# A nanobody against an Aeromonadales anti-sigma factor antagonist

The nanobody covered a surface formed mainly by two helices and their neighboring loops on the anti-sigma factor antagonist of an Aeromonadales bacterium. Small and hydrophobic side chains made up much of this surface, with acidic residues alongside them. All structures and binding outcomes described here are computational predictions, not measurements.

Target sequence: MGISVNISGDKKTATIKVNGRFDFSLHNEFRKSYKDVDMTSGQYLVDLSGTDYLDSSALGMLLLLKEQADSQSCSVKLTGFTDEIKEILVIASFDKIFTLG

Starting nanobody: QVQLVESGGGVVQTGDSLMLSCTVSGHIGSDVALGWFRQTPRKQREFVAAIIVIIDITIYGNSVKGRFTVSRDNAKNMVYLRMNSLKPEDTAVYFCAVLDFYRDSSGRPKARKYWGQGTQVTVSS

Folding the sequences together gives this model.
Amino acid sequence: MGISVNISGDKKTATIKVNGRFDFSLHNEFRKSYKDVDMTSGQYLVDLSGTDYLDSSALGMLLLLKEQADSQSCSVKLTGFTDEIKEILVIASFDKIFTLG
Amino acid sequence: QVQLVESGGGVVQTGDSLMLSCTVSGHIGSDVALGWFRQTPRKQREFVAAIIVIIDITIYGNSVKGRFTVSRDNAKNMVYLRMNSLKPEDTAVYFCAVLDFYRDSSGRPKARKYWGQGTQVTVSS
């Protein structure tokens, strides 16, 4: 139920799916999903279709992923979110920081 | 009523340091992000730094990482931005912000953001 990750065969896309509440309880699993990914000029895809809740810790975890992605020249796209989650992301100005799909 | 008041802006020289302060008054919850943004006339508001309070982490925008430090004094309800090694490119109006997370009466997750009025920082060549 928490975090699942899939690395594409060409190693250009890392898909991280969040299931359940996206809050501090997922901190370790989320960090582990990307910390050892060795990718250059690729994309992280964060699939939020399995969650209907996020809080400030979730935003912090996403920003930490963005820090690593930037160091790798990778982009980060957030997708699958409900309208309610999208509203929070836009209020947080995440549409200016991430690609929302 | 949440109010944010920035102070500490001014005109400085390239290489100088400056510290901005933000007084946070009113009721905010425990699930908050405290942060700084900046804006120049030709660009949208840029993320500078934030503290995620419940997990006690700080995050920085790439253009300021290693030079700026965000901190808070919870007893005084203050948020700070210490800016070192200032460059002309750091010239902007700096805004303090609070992002407050809550659930509405139906239990749905929500957030609201509060902004200060801004303080000008000008870095001369």

Numbering is sequential along each chain and follows no antibody scheme. Target residues are labeled as such, and all others belong to the binder. Each candidate was made from the best design so far, and their computed binding was compared.

## CDR3 and the target's loops

V32P/F101L scored level with the starting design and was not kept. In CDR1, proline only grazed target S56, as valine had. In CDR3, leucine preserved the phenylalanine's packing against target D55 and S56 but did not reach target L59. New packing by D31 and A111 may have offset that loss, or the aromatic ring may have been dispensable.

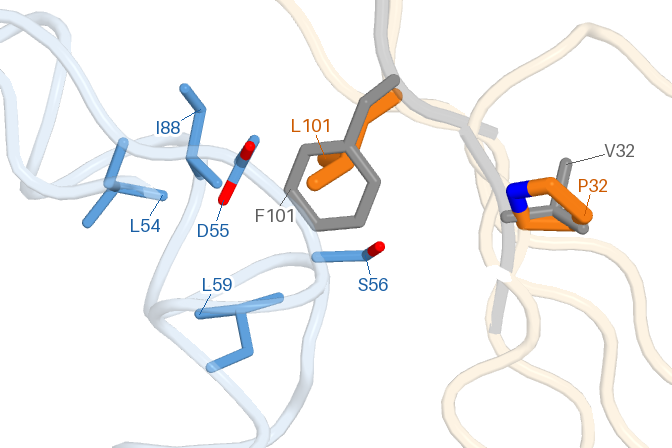
V32P/F101L near target D55, S56 and L59, with old side chains in gray, new ones in orange and target residues in blue. Throughout, dashed lines are the polar contacts of just the one model drawn; some don't hold up in repeat predictions, and the text doesn't count them.

K113W brought neither a predicted gain nor a loss, so the starting design stood. Lysine had rested against target I91 and hydrogen-bonded to its backbone and to target S93. Tryptophan retained only the backbone bond, and the contacts did not explain why this cost so little.

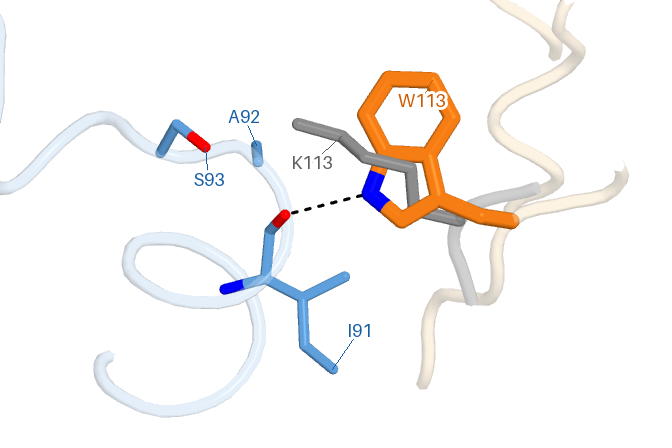
K113W beside target I91, A92 and S93.

P109Q was favored by the calculation and became the best design so far. Proline had packed against target Y53 and I88. Glutamine gave up the latter contact, stayed against the tyrosine, and formed hydrogen bonds to it and to the backbone of target L54. Unlike proline, glutamine has a side chain that can donate and accept hydrogen bonds, which probably suited the exposed polar groups of this loop.

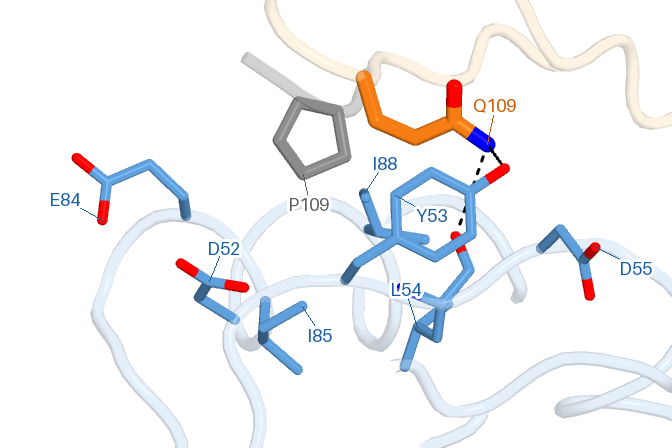
P109Q among target Y53, L54, E84 and I88.

## The CDR2 and CDR3 flanks

I59E/R103E/R112N produced a large predicted loss. In CDR2, I59 had lain against target L63 and L64, whereas glutamate touched only the former and sat close to target E67. Placing an acid on a hydrophobic patch beside another acid was a plausible cause, though it was not tested alone. R103E removed a like-charge pairing with target R21 but left only a faint contact with target Y53, and R112N gave up a marginal contact with target I91.

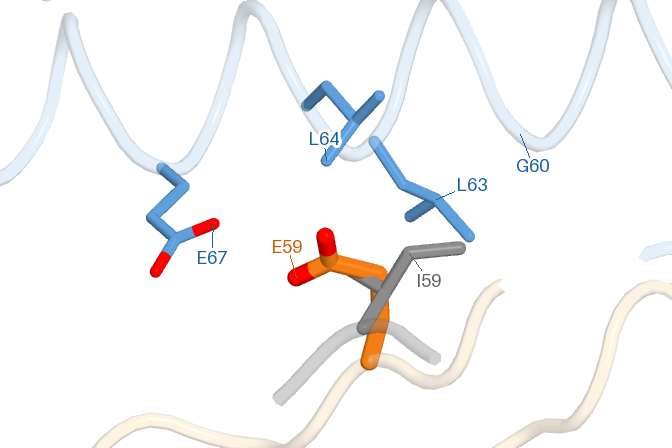
I59E near target L63, L64 and E67.

I55V/L99I/A111G scored far below the best design so far. V55 still met target F24 and S57, but I99 kept target A92 while losing target I91, and G111 merely brushed target I88, where alanine had packed. Framework residues F37 and F47 also came away from target S93 and I97, respectively. Several conservative changes together may have loosened the fit across the surface.

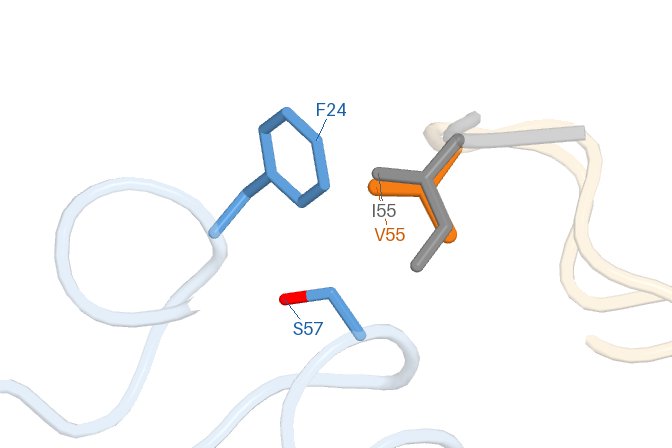
I55V beside target F24 and S57.

The calculation disfavored I55L/F101R/K113A. L55 added target H27 to its existing contacts. R101 hydrogen-bonded to target Y53 and the backbone of target L54, but lost the ring's packing against target S56 and L59, while Q109 lost its own bond to the tyrosine. A113 was too short to reproduce the lysine's packing on target I91 or its bonds to target A92 and S93. The new polar contacts apparently did not repay these losses.

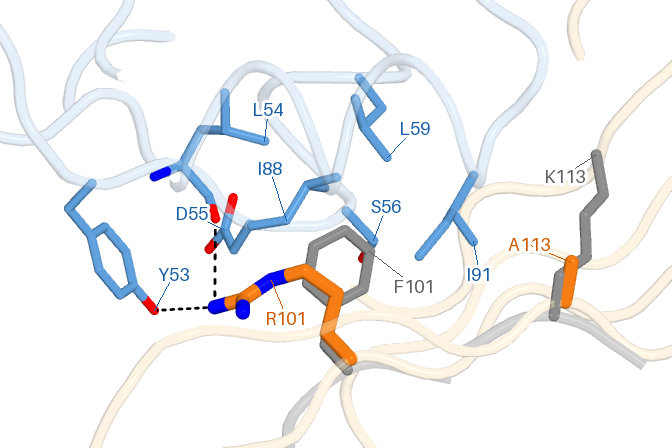
F101R and K113A with target Y53, L54, L59, I88 and I91.

L99Y/R112P/K113P was expected to reduce affinity sharply. The original residues had all touched target I91, R112 only lightly. The new complex could not be modeled reliably, so its contacts were unknown. Consecutive prolines may have distorted CDR3, or tyrosine may have been too bulky beside target A92.

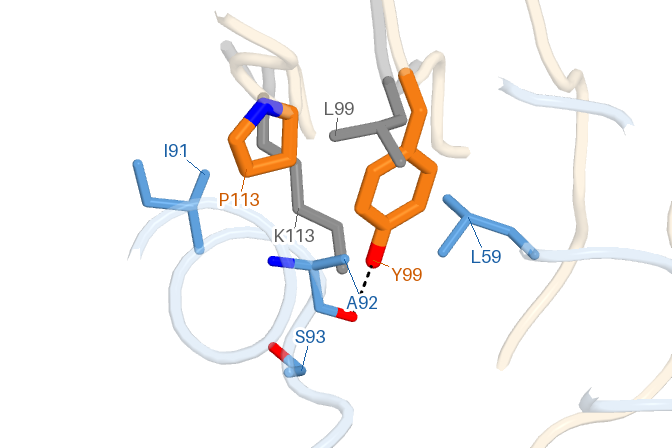
L99Y and K113P with target L59, I91, A92 and S93.

## Around target D55 and S56

D31E/V32L/K110Q was strongly disfavored by the calculation. D31 had hydrogen-bonded to target S56 and its backbone despite lying near the like charge of target D55. The longer glutamate lost those bonds yet remained near the acid. Q110 could not maintain the lysine's salt bridge to target E87, and position 32 still only skimmed target S56. Either loss of polar contacts could have contributed.

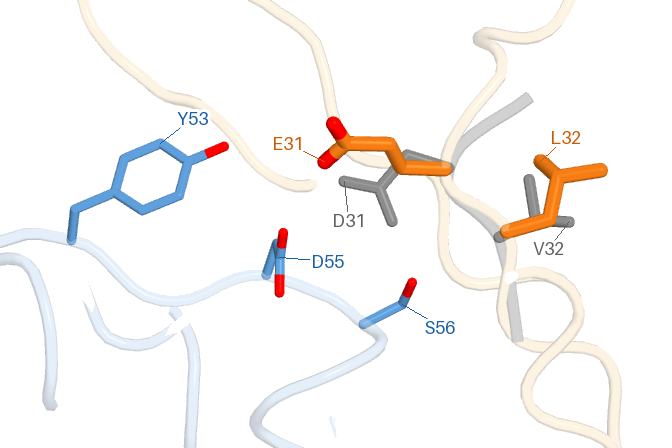
D31E and V32L near target Y53, D55 and S56.

I54K/K113M gave a predicted gain, and both mutations were carried forward with P109Q. I54 had made little contact with target S56 and S57, whereas lysine formed a salt bridge with target D55. M113 exchanged the lysine's hydrogen bonds for packing across target I91 and A92. Each side chain plausibly suited its surroundings, a cation beside an acid and a flexible nonpolar chain on a hydrophobic patch, but their contributions were not separated.

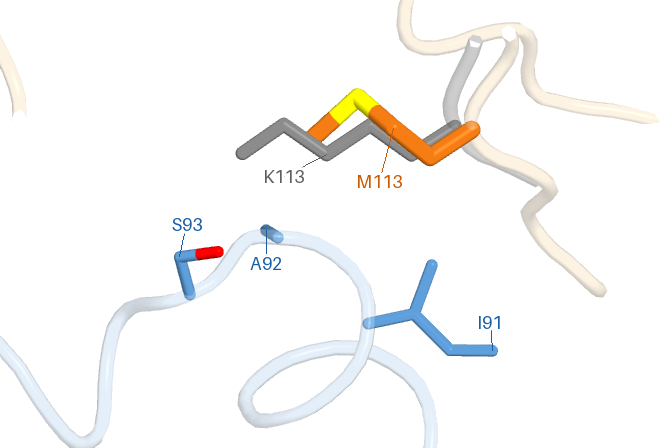
K113M beside target I91, A92 and S93.

With D31G/I52N/A111P the predicted loss was large, and no dependable binding arrangement emerged. The mutations replaced the aspartate bonded to target S56, the isoleucine covering target S56 and G60, and the alanine against target I88. Disturbing all three CDRs at once probably removed too much support.

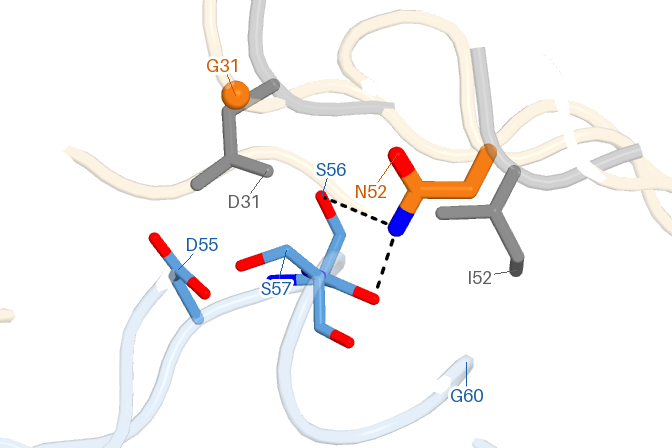
D31G and I52N with target D55, S56, S57 and G60.

## CDR2 and the helix around target G60

I57F/I59M scored below the best design so far. F57 kept the isoleucine's contact with target L64 but lost target G60, and M59 stayed against target L63. The framework contacts of F37 and F47 disappeared, suggesting that the bulkier or longer side chains changed how the nanobody sat.

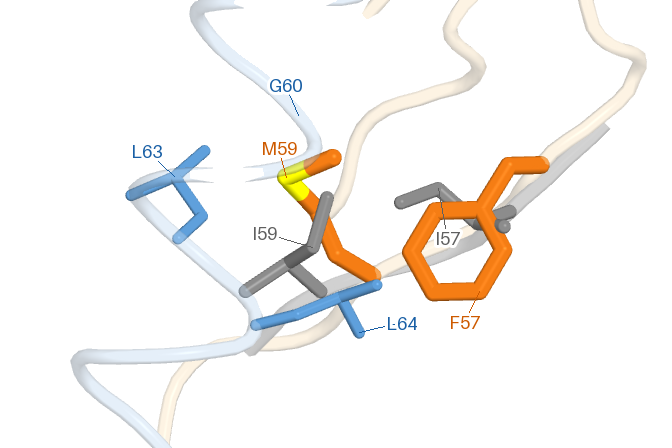
I57F/I59M along target G60, L63 and L64.

I52V left predicted affinity about unchanged and was not adopted. Valine, one carbon smaller, held on to target S56 while losing target G60, so the latter contact appeared to matter little.

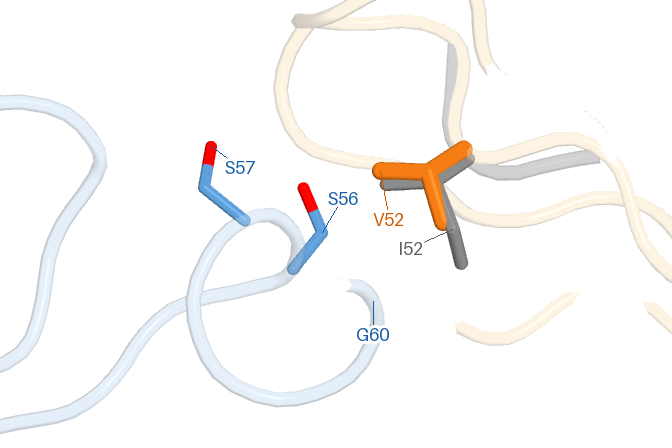
I52V near target S56, S57 and G60.

I52A was expected to reduce affinity greatly. Alanine scarcely reached target S56 and S57, and Q109 lost its hydrogen bond to target Y53. Read alongside the valine result, this single mutation suggested that position 52 needed enough bulk to press on target S56. Where a helix presents only serine and glycine, the binder generally has to supply the volume that fills the interface.

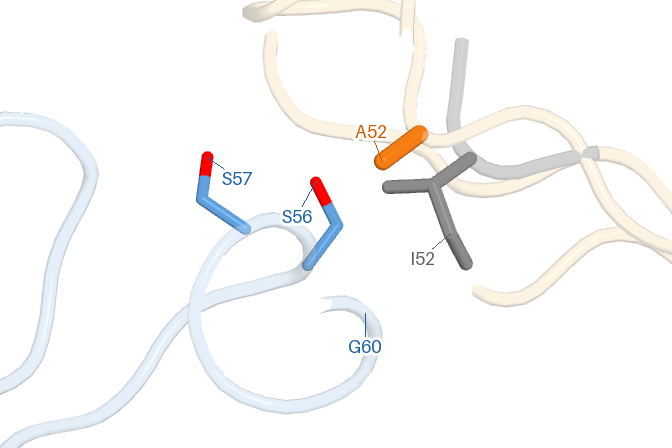
I52A near target S56, S57 and G60.

## Across both target helices

A33V/F101L/K110R scored above the best design so far and replaced it. V33 packed against target S56, where alanine had made no lasting contact. L101 stayed on target D55 and S56 but gave up target L54, L59 and I88, and R110 preserved the salt bridge to target E87. Q109 lost its bond to target Y53 while gaining packing and a backbone hydrogen bond with target E84. Since F101L had earlier been part of a neutral candidate, the added packing at position 33 was an attractive explanation, but no variant isolated it.

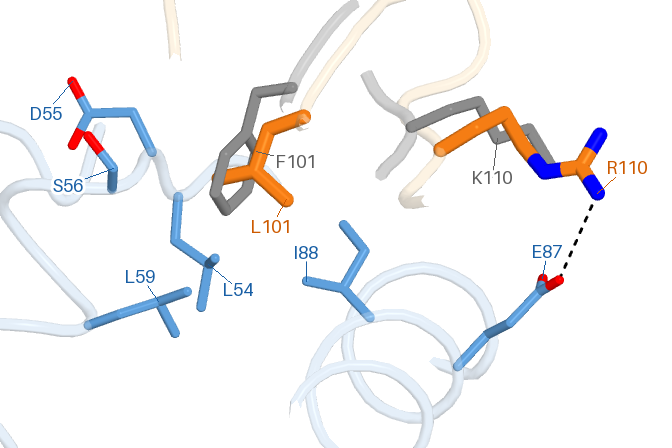
F101L and K110R with target D55, S56, L59, E87 and I88.

I59Q/Q109F was heavily disfavored by the calculation. Where I59 had spanned target G60, L63 and L64, glutamine touched only the last. F109 packed against target Y53, L54 and I88, but the hydrogen bonds to target L54 and E84 were gone, as were the framework contacts of F37 and F47. The pair probably mismatched both sites, putting an amide on a hydrophobic patch and a nonpolar ring against polar backbone.

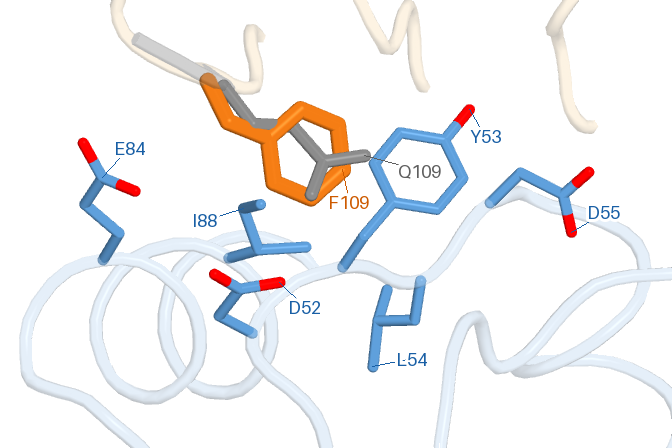
Q109F among target Y53, L54, E84 and I88.

I57V/L99V came out as a predicted loss. Position 57 lost its already faint contact with target L64, while V99 touched target A92 as leucine had. Shorter side chains may have filled the interface less well, although the contacts showed little difference.

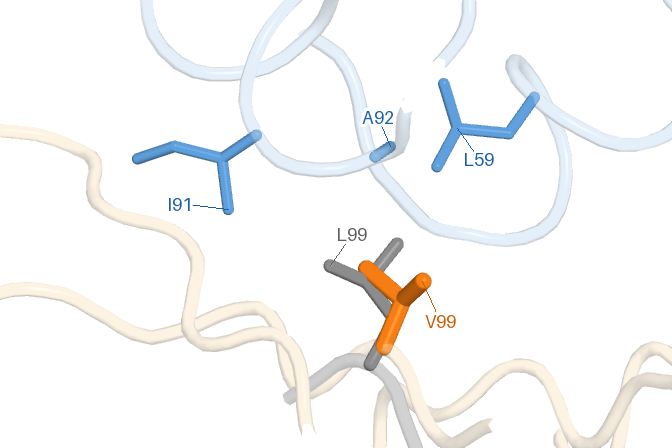
L99V near target L59, I91 and A92.

L99N scored below the best design so far. Asparagine still met target A92, and nearby L101 gained target L59 while losing target S56. Asparagine is close to leucine in size, so the likely cost was placing a polar amide against a nonpolar surface.

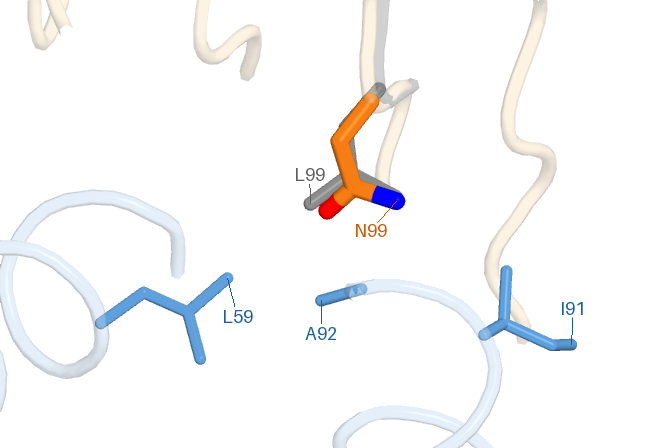
L99N near target L59, I91 and A92.

## The whole interface

The best design overall carried A33V/I54K/F101L/P109Q/K110R/K113M. It scored far above the starting nanobody, and its interface was predicted with confidence.

Final sequence: QVQLVESGGGVVQTGDSLMLSCTVSGHIGSDVVLGWFRQTPRKQREFVAAIIVKIDITIYGNSVKGRFTVSRDNAKNMVYLRMNSLKPEDTAVYFCAVLDLYRDSSGRQRARMYWGQGTQVTVSS

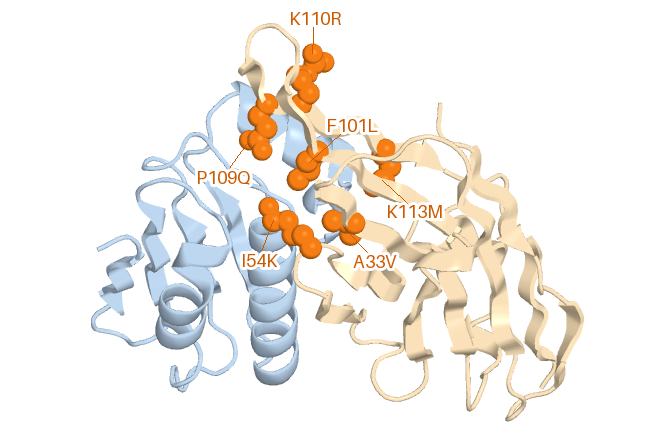
The final complex, with the target in pale blue, the binder in pale orange and side chains that differ from the start as orange spheres.

The predictions favored surrounding target S56 with a short hydrogen-bonding acid, D31, and the nonpolar side chains of V33, I52 and L101. Position 52 tolerated valine but not alanine. They also favored aliphatic residues on the hydrophobic patches: I55 at target F24, I59 at target L63 and L64, and L99, A111 and M113 along target I88, I91 and A92. Framework F37 and F47 extended the packed surface.

Polar residues were favored where they had a definite partner. The clearest case was glutamine at 109, bonded to the backbone of target L54. Positive charges at 54 and 110, opposite target D55 and E87, were supported only in combination with other mutations.

The calculation argued directly against alanine at 52 and asparagine at 99. With less certainty, because the mutations came in groups, it also argued against acidic or polar residues at 59, replacing D31, trading Q109 for an aromatic ring, removing the charge at 110, and putting glycine or proline into positions 111 to 113.